Ranking antibody Fv variants against the thioesterase THEM4

The target is acyl-coenzyme A thioesterase THEM4 from Mycobacteriales: MVSEVVCPPEEEGGPDVAHGGWTASVMDELVGHTLVLRNELAVTGTLTVKFVKPVPVGWDLVGRAWITAREGRKVFVSATLELKSSGAILASADAVMVKRPADHFTDHYRWLEEQ

The starting Fv, with its heavy (HC) and light (LC) chains each numbered sequentially: VH: EVQLVESGGGLVQPGGSLRLSCAASGFLLMFYAMNWVRQAPGKGLEWVGEIDTKKYNYTTHYAESVKGRFTISRDDSKNSLYLQMNSLKTEDTAVYYCARLAQKGYFRFLEDYKNAPWGQGTTVTVSS VL: DIVMTQTPLSLSVTPGQPASISCKSSQSLVKRYGWTYLNWVLQKPGQSPQRLIYEISKRASGVPDRFSGSGSGTDFTLKISRVEAEDVGVYYCMQSLGLTTFGQGTKLEIK

Structure prediction before any mutation:
């Protein structure tokens, strides 16, 4: 899976650099959307983000994500966030996505009502 | 095999109401902003309105020609989009399409843009 | 609202010849940060609309390379290098920088 990404000015964390939280949220979206494209409903079980280089605000970026393994309901997904101009890796992530049945959010609301 | 299917069109009198449905298959509607577009007989395409995802509080926007009369809603658990049309006028006569149009913001997933679907349309006729 | 103006509104082309369609927006669709929100949509006879070009020049899935888009700012062009019979239909430019608006459409016919 390939995506086009740009850090907007409002997500600046340092001078012309993306906030680390924004970068992490981008990595979570990349890994999750890999399963969305396959029509698989899953939630993030774990997400590990490696911040390799500062992410520049306003530059064209490329997000990549791919499935590395499957184990029962677990889907292992890796992702990179790269500069479009050079291919330099700015961030990477590894995730364990957990497949859920279509009524997953109904069960969550039922649990909340019982508290 | 991404597909959108509209239904609920028909003949209605001026001042009447009608509810259109759009069923999505092959993708999870909950992740996408959705649009209604219409085409009057012999005319071009006219955007009717949009509804965003739960992440953006289901925010809606409407063309001025339908504002106050039409309401877009969605039920993500049923993978469905709706258009409630009230106070219908003869100029509302058209084929109505649901569509996944361009995604705004800081993300674009290339496969989503390349395969963005339009429905086959449902016909609404408003006449006395 | 951003007004999209297409020219010509009708075009009749001999098979194998080139065709060109112009689209002009009432304000710039290009931003310093982010993407250009100009798309082209084709509606073939008796069919629903389909995406043809996104972001000025990028072809949607299954679109032949004889289709090309270009432009900047407020002026955009769709070109067909060699028109084929299957290319008949109505071509719309579309912007989504603001609330989505379409051009009037250009009907392409074969002589």
């Amino acid at each position: 899976m390939v995506s086009e990404v740009v850090c907007p000015p409002e997500e600046e964390g340092g001078p012309d650099v993306a906030h680390g939280g924004w970068t992490a949220s981008v990595m979570d979206e990349l890994v999750g959307h890999t399963l969305v494209l396959r029509n698989e409903l899953a939630v993030t079980g774990t997400l590990t983000v490696k911040f390799v280089k500062p992410v520049p605000v306003g530059w064209d970026l490329v997000g990549r994500a791919w499935i590395t393994a499957r184990e029962g309901r677990k889907v292992f997904v890796s992702a990179t966030l790269e500069l479009k101009s050079s291919g330099a890796i700015l961030a990477s992530a590894d995730a364990v996505m957990v497949k859920r049945p279509a009524d997953h959010f109904t069960d969550h609301y039922r649990w909340l009502e019982e508290q | 095999e991404v597909q959108l299917v509209e239904s609920g069109g028909g003949l209605v009198q001026p001042g009447g109401s009608l509810r259109l449905s759009c069923a999505a298959s092959g993708f999870l509607l909950m992740f996408y902003a959705m649009n209604w577009v219409r085409q009057a007989p012999g005319k071009g395409l006219e955007w009717v309105g949009e509804i965003d995802t739960k992440k953006y509080n289901y925010t809606t926007h409407y063309a001025e020609s339908v504002k106050g009369r039409f309401t877009i809603s969605r039920d993500d658990s049923k993978n469905s989009l709706y258009l409630q049309m009230n106070s219908l006028k003869t100029e509302d006569t058209a084929v109505y399409y649901c569509a996944r149009l361009a995604q705004k913001g800081y993300f674009r997933f290339l496969e989503d843009y390349k395969n963005a679907p339009w429905g086959q349309g449902t016909t609404v006729t408003v006449s006395s | 609202d951003i007004v999209m103006t297409q020219t010509p509104l009708s075009l009749s082309v001999t098979p194998g010849q080139p065709a060109s369609i112009s689209c002009k927006s009432s304000q710039s669709l290009v931003k310093r940060y982010g993407w250009t929100y100009l798309n082209w949509v084709l509606q073939k006879p008796g069919q629903s609309p389909q995406r043809l070009i996104y972001e000025i020049s990028k072809r949607a899935s299954g679109v032949p390379d004889r289709f090309s888009g270009s432009g900047s700012g407020t002026d955009f062009t769709l070109k067909i290098s060699r028109v084929e019979a299957e290319d008949v239909g109505v071509y719309y430019c579309m912007q989504s920088l603001g609330l989505t608006t379409f051009g009037q459409g250009t009907k392409l016919e074969i002589k």

All structures and binding effects here are computed, and none has been measured.

Were the starting Fv, our initial reference, to take on HC L28Q + HC D112Y + LC K58Y, the predicted result would be weaker binding. Originally, HC Leu28 lies against target Leu41, HC Asp112 hydrogen bonds to target His33, and LC Lys58 forms a salt bridge with target Glu4. The mutant cannot be placed reliably on the target, so its contacts are unknown and no single mutation can be blamed. The reference stays.

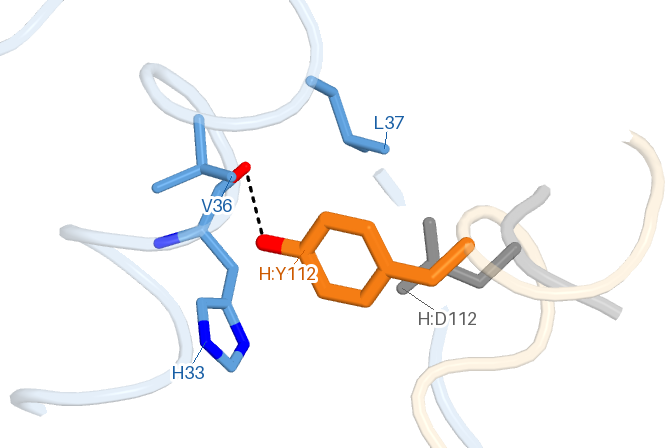
HC D112Y is drawn with target His33, Val36 and Leu37, with the old side chain gray, the new one orange and target residues blue. Each close-up shows one of several predicted models, with close polar atoms joined by dashes; only those that persist from model to model count as bonds in the text.

Predicted affinity for the HC G26H variant stays about the same. The glycine in CDR-H1 only grazes target Asn39, and histidine does no more, so the added ring seems to find nothing to hold. The mutation is not kept.

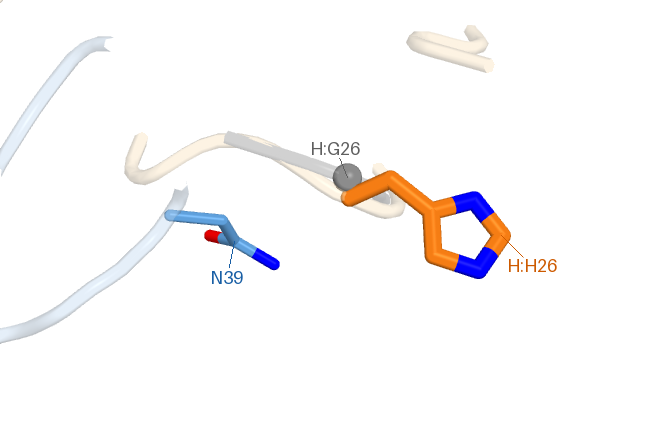
HC G26H appears beside target Asn39, with the old binder laid onto the new pose.

With LC K31S, the Fv is predicted to bind far more tightly. Neither lysine nor serine at this CDR-L1 position makes a lasting target contact. However, the neighboring LC Arg32 gains a salt bridge with target Glu10, and HC Phe107 picks up contact with target Ser3. The effect looks indirect: removing a long, positive side chain may let the adjacent arginine settle against its acidic partner. This design becomes the reference.

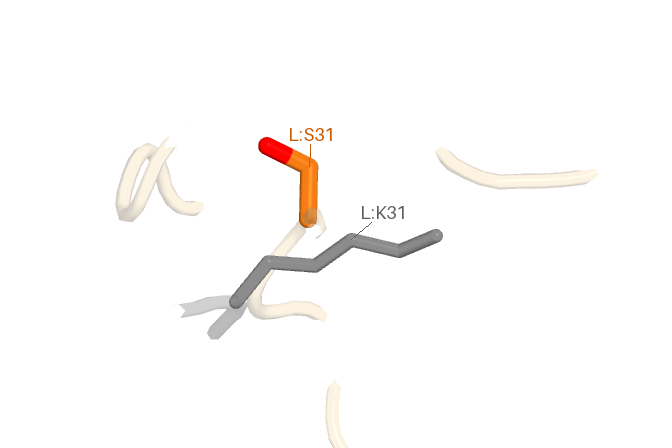
LC K31S is shown with the old binder laid onto the new pose and no target residue close enough to draw.

The design carrying HC Y32I + HC L110F + HC D112N falls far short of the reference in modelled binding. HC Tyr32 rests on the target's helical residues His33 and Val36, whereas isoleucine has no stable contact. In CDR-H3, HC Phe110 touches target Val2 and Glu4 as leucine does, but the main-chain hydrogen bond to Val2 disappears. HC Asn112 preserves the bond to target His33. Either the lost aromatic packing or the lost backbone pairing could be responsible, and all three mutations are dropped.

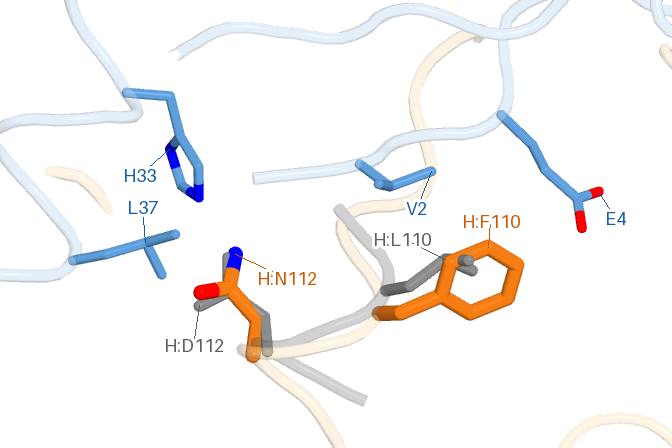
HC L110F + HC D112N are drawn with target Val2, Glu4, His33 and Leu37.

Where HC Y106I is made, computed affinity climbs. Like tyrosine, isoleucine at this CDR-H3 position pairs its backbone with target Val6 and sits against Pro8 and Trp22, so its own contacts do not explain the gain. Elsewhere, HC Met30 reaches target Leu41, LC Tyr33 reaches target Pro8, and HC Arg108 adds a backbone hydrogen bond to target Ser3, while some packing on target His33, Ser3 and Glu4 is lost. The interface may simply seat differently. This is the new reference.

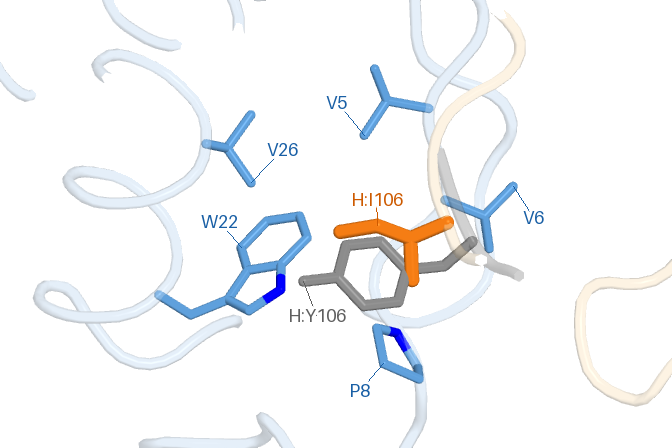
HC Y106I is shown among target Val5, Val6, Pro8, Trp22 and Val26.

Per the model, HC F109T probably impairs recognition severely. This CDR-H3 phenylalanine fits against target Met1, Ser3 and His33, spanning a strand and a helix. Threonine still touches Met1 and His33, hydrogen bonds to Ser3 and reaches Leu37, but no longer packs against Ser3. HC Phe107 also loses target Val26. A small polar side chain likely fills this space less well than an aromatic ring, and the phenylalanine stays.

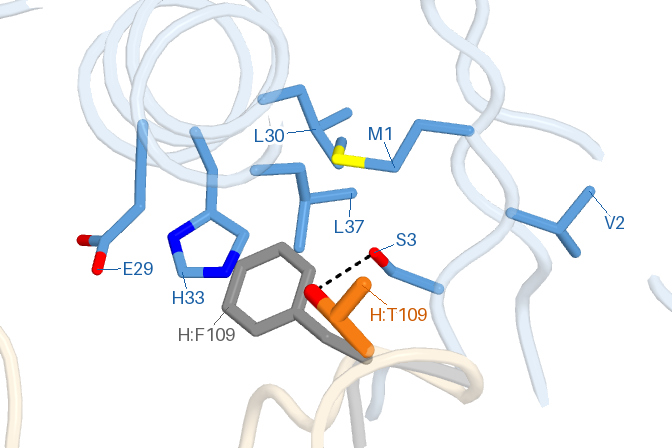
HC F109T is drawn with target residues including Met1, Ser3, His33 and Leu37.

Were the reference to take on HC F107I, we would expect essentially no change in binding. The CDR-H3 phenylalanine contacts target Val5, Val26, Glu29 and Leu30, and isoleucine retains all but Leu30. A smaller hydrophobic side chain apparently covers enough of this largely nonpolar patch. The reference is unchanged.

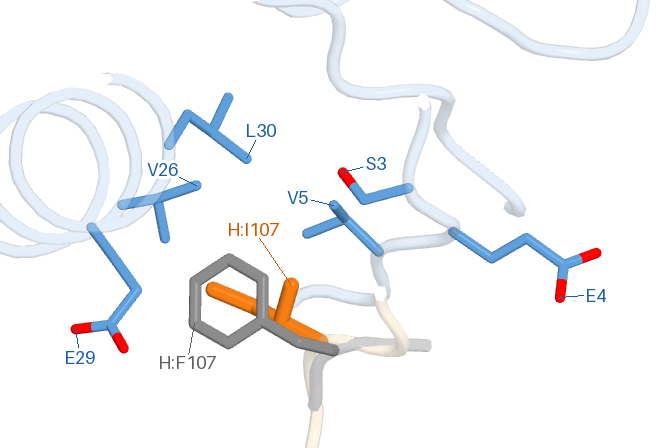
HC F107I appears with target residues including Val5, Val26, Glu29 and Leu30.

Predicted affinity for the HC G26A variant holds roughly level. Alanine, like glycine, only brushes target Asn39, and a new contact between HC Met30 and target Phe105 brings no evident benefit. Together with the histidine result, this suggests a tolerant position at the rim. Glycine is retained.

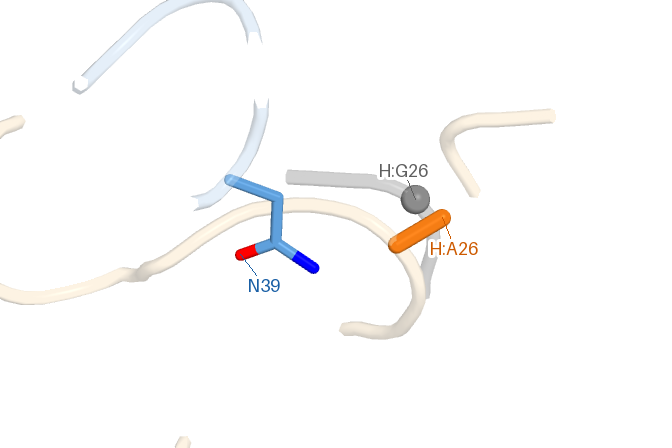
HC G26A is shown next to target Asn39.

With HC F107I + HC F109Y + LC V30L, the Fv is expected to bind much as before. HC Ile107 keeps target Val5 and Glu29 but gives up Val26 and Leu30. HC Tyr109 preserves the ring packing against target Met1, Ser3 and His33, though without the backbone hydrogen bond to Ser3. LC position 30 has no stable target contact either way. Keeping the hydrophobic and aromatic character seems sufficient here, but the design does not replace the reference.

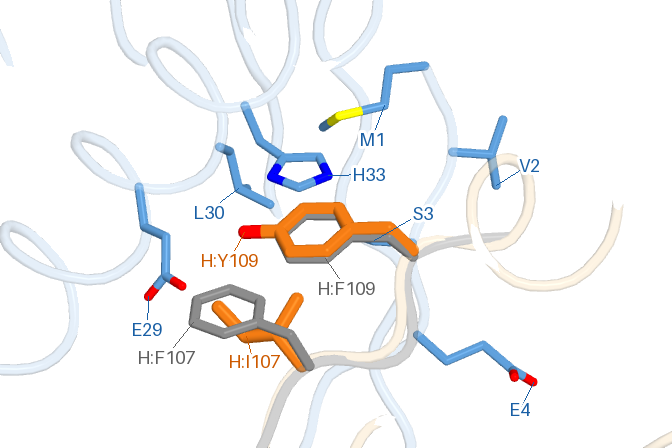
HC F107I + HC F109Y are drawn with target residues including Met1, Ser3, Glu29 and His33.

The design carrying HC L28A + HC F107I + LC W35R trails the reference by a wide margin in predicted binding. HC Ala28 keeps a backbone hydrogen bond to target Asn39 but loses leucine's packing against Asn39 and Leu41. LC Trp35 lies along target Glu4, Val5 and Val6, whereas arginine bonds to the Glu4 backbone and no longer covers Val6. HC Ile107 again misses target Leu30. Since HC F107I is neutral alone, suspicion falls on the other two mutations or on the combination. The set is discarded.

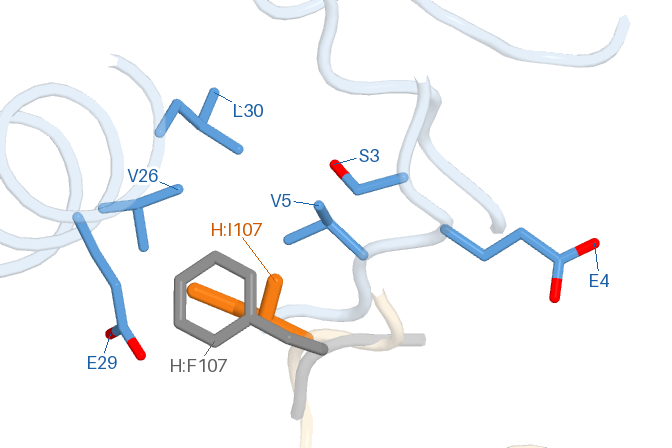
HC F107I is shown with target Ser3, Glu4, Val5, Val26, Glu29 and Leu30.

Where HC F107W is made, computed affinity drops sharply. Tryptophan keeps phenylalanine's partners, adds target Ser3, Glu4 and Gly63, and hydrogen bonds to the backbone of target Val26. Meanwhile, HC Ile106 loses its main-chain pairing with target Val6, HC Arg108 loses its bond to target Ser3, and LC Trp35 comes off target Val6. The larger ring probably wedges the loop away from the strand, costing more than its own contacts earn. It is not kept.

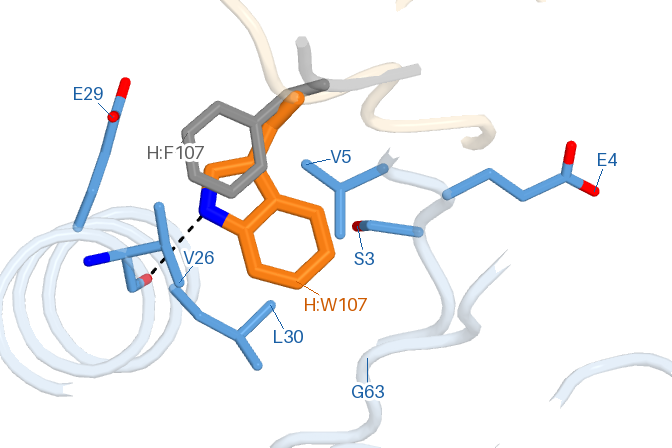
HC F107W is drawn with target residues including Val5, Val26, Glu29, Leu30 and Gly63.

Per the model, HC M30E + HC I106Y + HC F107I probably enhances recognition. In CDR-H1, HC position 30 trades methionine's contact with target Leu41 for a glutamate salt bridge with target Arg100. The restored HC Tyr106 has the same partners as isoleucine, HC Ile107 gives up target Leu30, and HC Tyr32 regains target His33. The new charge pair is a plausible contributor, but HC M30E is not tested alone, so the credit belongs to the set. All three carry forward into the new reference.

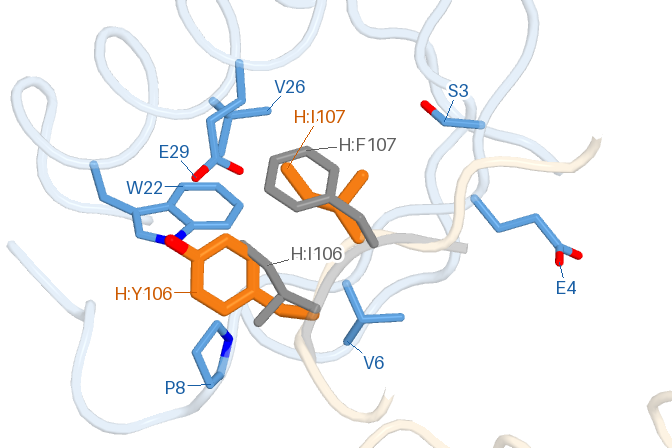
HC I106Y + HC F107I appear with target residues including Val6, Pro8, Trp22, Val26 and Glu29.

Were this reference to take on LC I56V, predicted binding would be about the same. Neither residue at this CDR-L2 position holds a contact with the target, so trimming one carbon presumably matters little. Isoleucine stays.

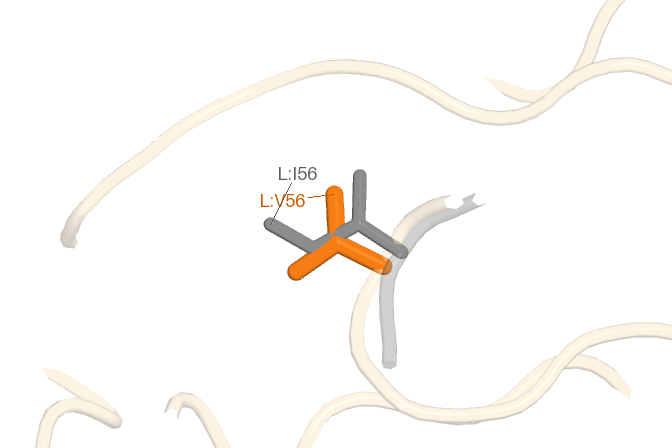
LC I56V is shown with no target residue near enough to draw.

Predicted affinity for the HC Y106D + LC S31N + LC L97Y variant goes down. HC Asp106 keeps the backbone pairing with target Val6 and the contact with Pro8, but replaces packing against Trp22 with a hydrogen bond. Neither LC position engages the target steadily before or after. Placing a charge on this nonpolar surface may be costly, although indirect LC effects cannot be excluded. The reference stands.

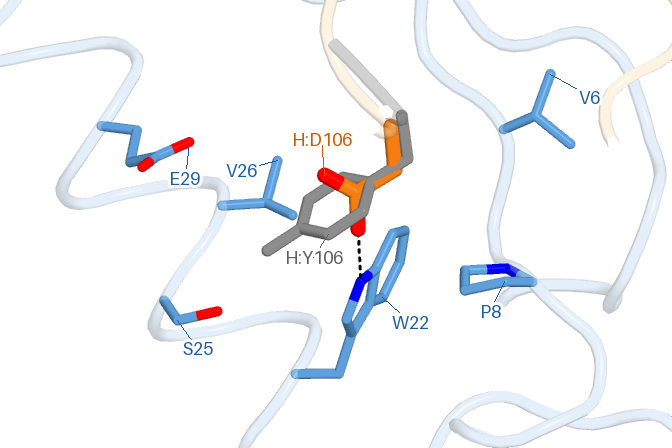
HC Y106D is drawn with target residues including Val6, Pro8 and Trp22.

With HC F109Y + LC V30L + LC K58R, the Fv may well bind just as before, according to the model. HC Tyr109 retains the ring contacts with target Met1, Ser3 and His33 and adds a hydrogen bond to target Glu29. LC Arg58 preserves lysine's salt bridge with target Glu4 but sits near the positive target Lys84, while LC Leu30, like valine, makes no lasting contact. These effects may be small or may cancel, and the mutations are not adopted.

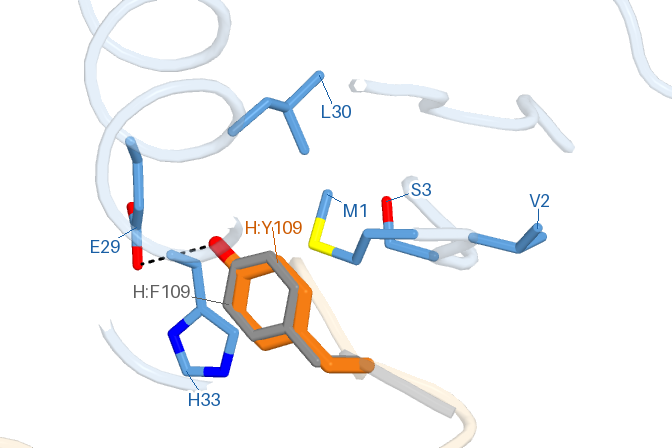
HC F109Y is shown with target residues including Met1, Ser3, Glu29 and His33.

The best design overall differs from the start by HC M30E + HC F107I + LC K31S. It ranks far higher in predicted binding, and its interface is modelled with confidence.

Its sequence is: VH: EVQLVESGGGLVQPGGSLRLSCAASGFLLEFYAMNWVRQAPGKGLEWVGEIDTKKYNYTTHYAESVKGRFTISRDDSKNSLYLQMNSLKTEDTAVYYCARLAQKGYIRFLEDYKNAPWGQGTTVTVSS VL: DIVMTQTPLSLSVTPGQPASISCKSSQSLVSRYGWTYLNWVLQKPGQSPQRLIYEISKRASGVPDRFSGSGSGTDFTLKISRVEAEDVGVYYCMQSLGLTTFGQGTKLEIK

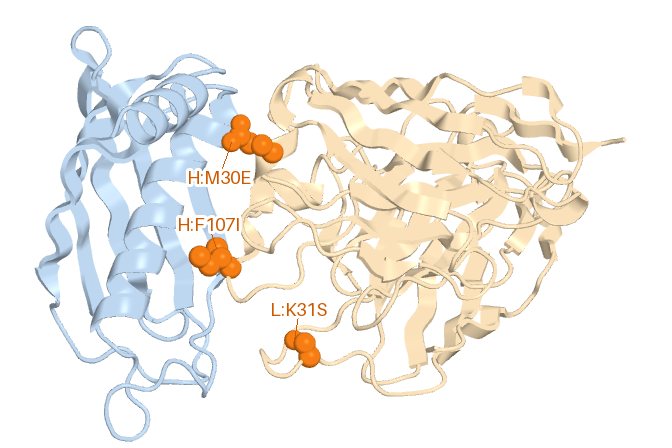
The whole final complex has the target in pale blue and the binder in pale orange, with side chains that differ from the start as orange spheres.

Against this target, the predictions favor a CDR-H3 that runs along the N-terminal strand, with the backbones of HC positions 106, 108 and 110 paired to target Val6, Glu4 and Val2. They prefer tyrosine or isoleucine at HC 106 against target Pro8 and Trp22, phenylalanine or isoleucine at HC 107 against target Val5 and Val26, and an aromatic ring at HC 109 among target Met1, Ser3 and His33.

Around that core, the favored designs keep HC Leu28, HC Tyr32, HC Leu110 and LC Trp35, though these are only changed in combinations. The best also matches charges, with HC Arg108 and LC Lys58 on target Glu4, HC Lys55 on target Glu29, HC Glu30 on target Arg100, and LC Arg32 on target Glu10, the last accompanied by serine in place of lysine at LC 31. The predictions argue against tryptophan at HC 107, threonine at HC 109 and, less certainly, aspartate at HC 106. More generally, they disfavor added bulk that comes at the expense of backbone pairing with the strand.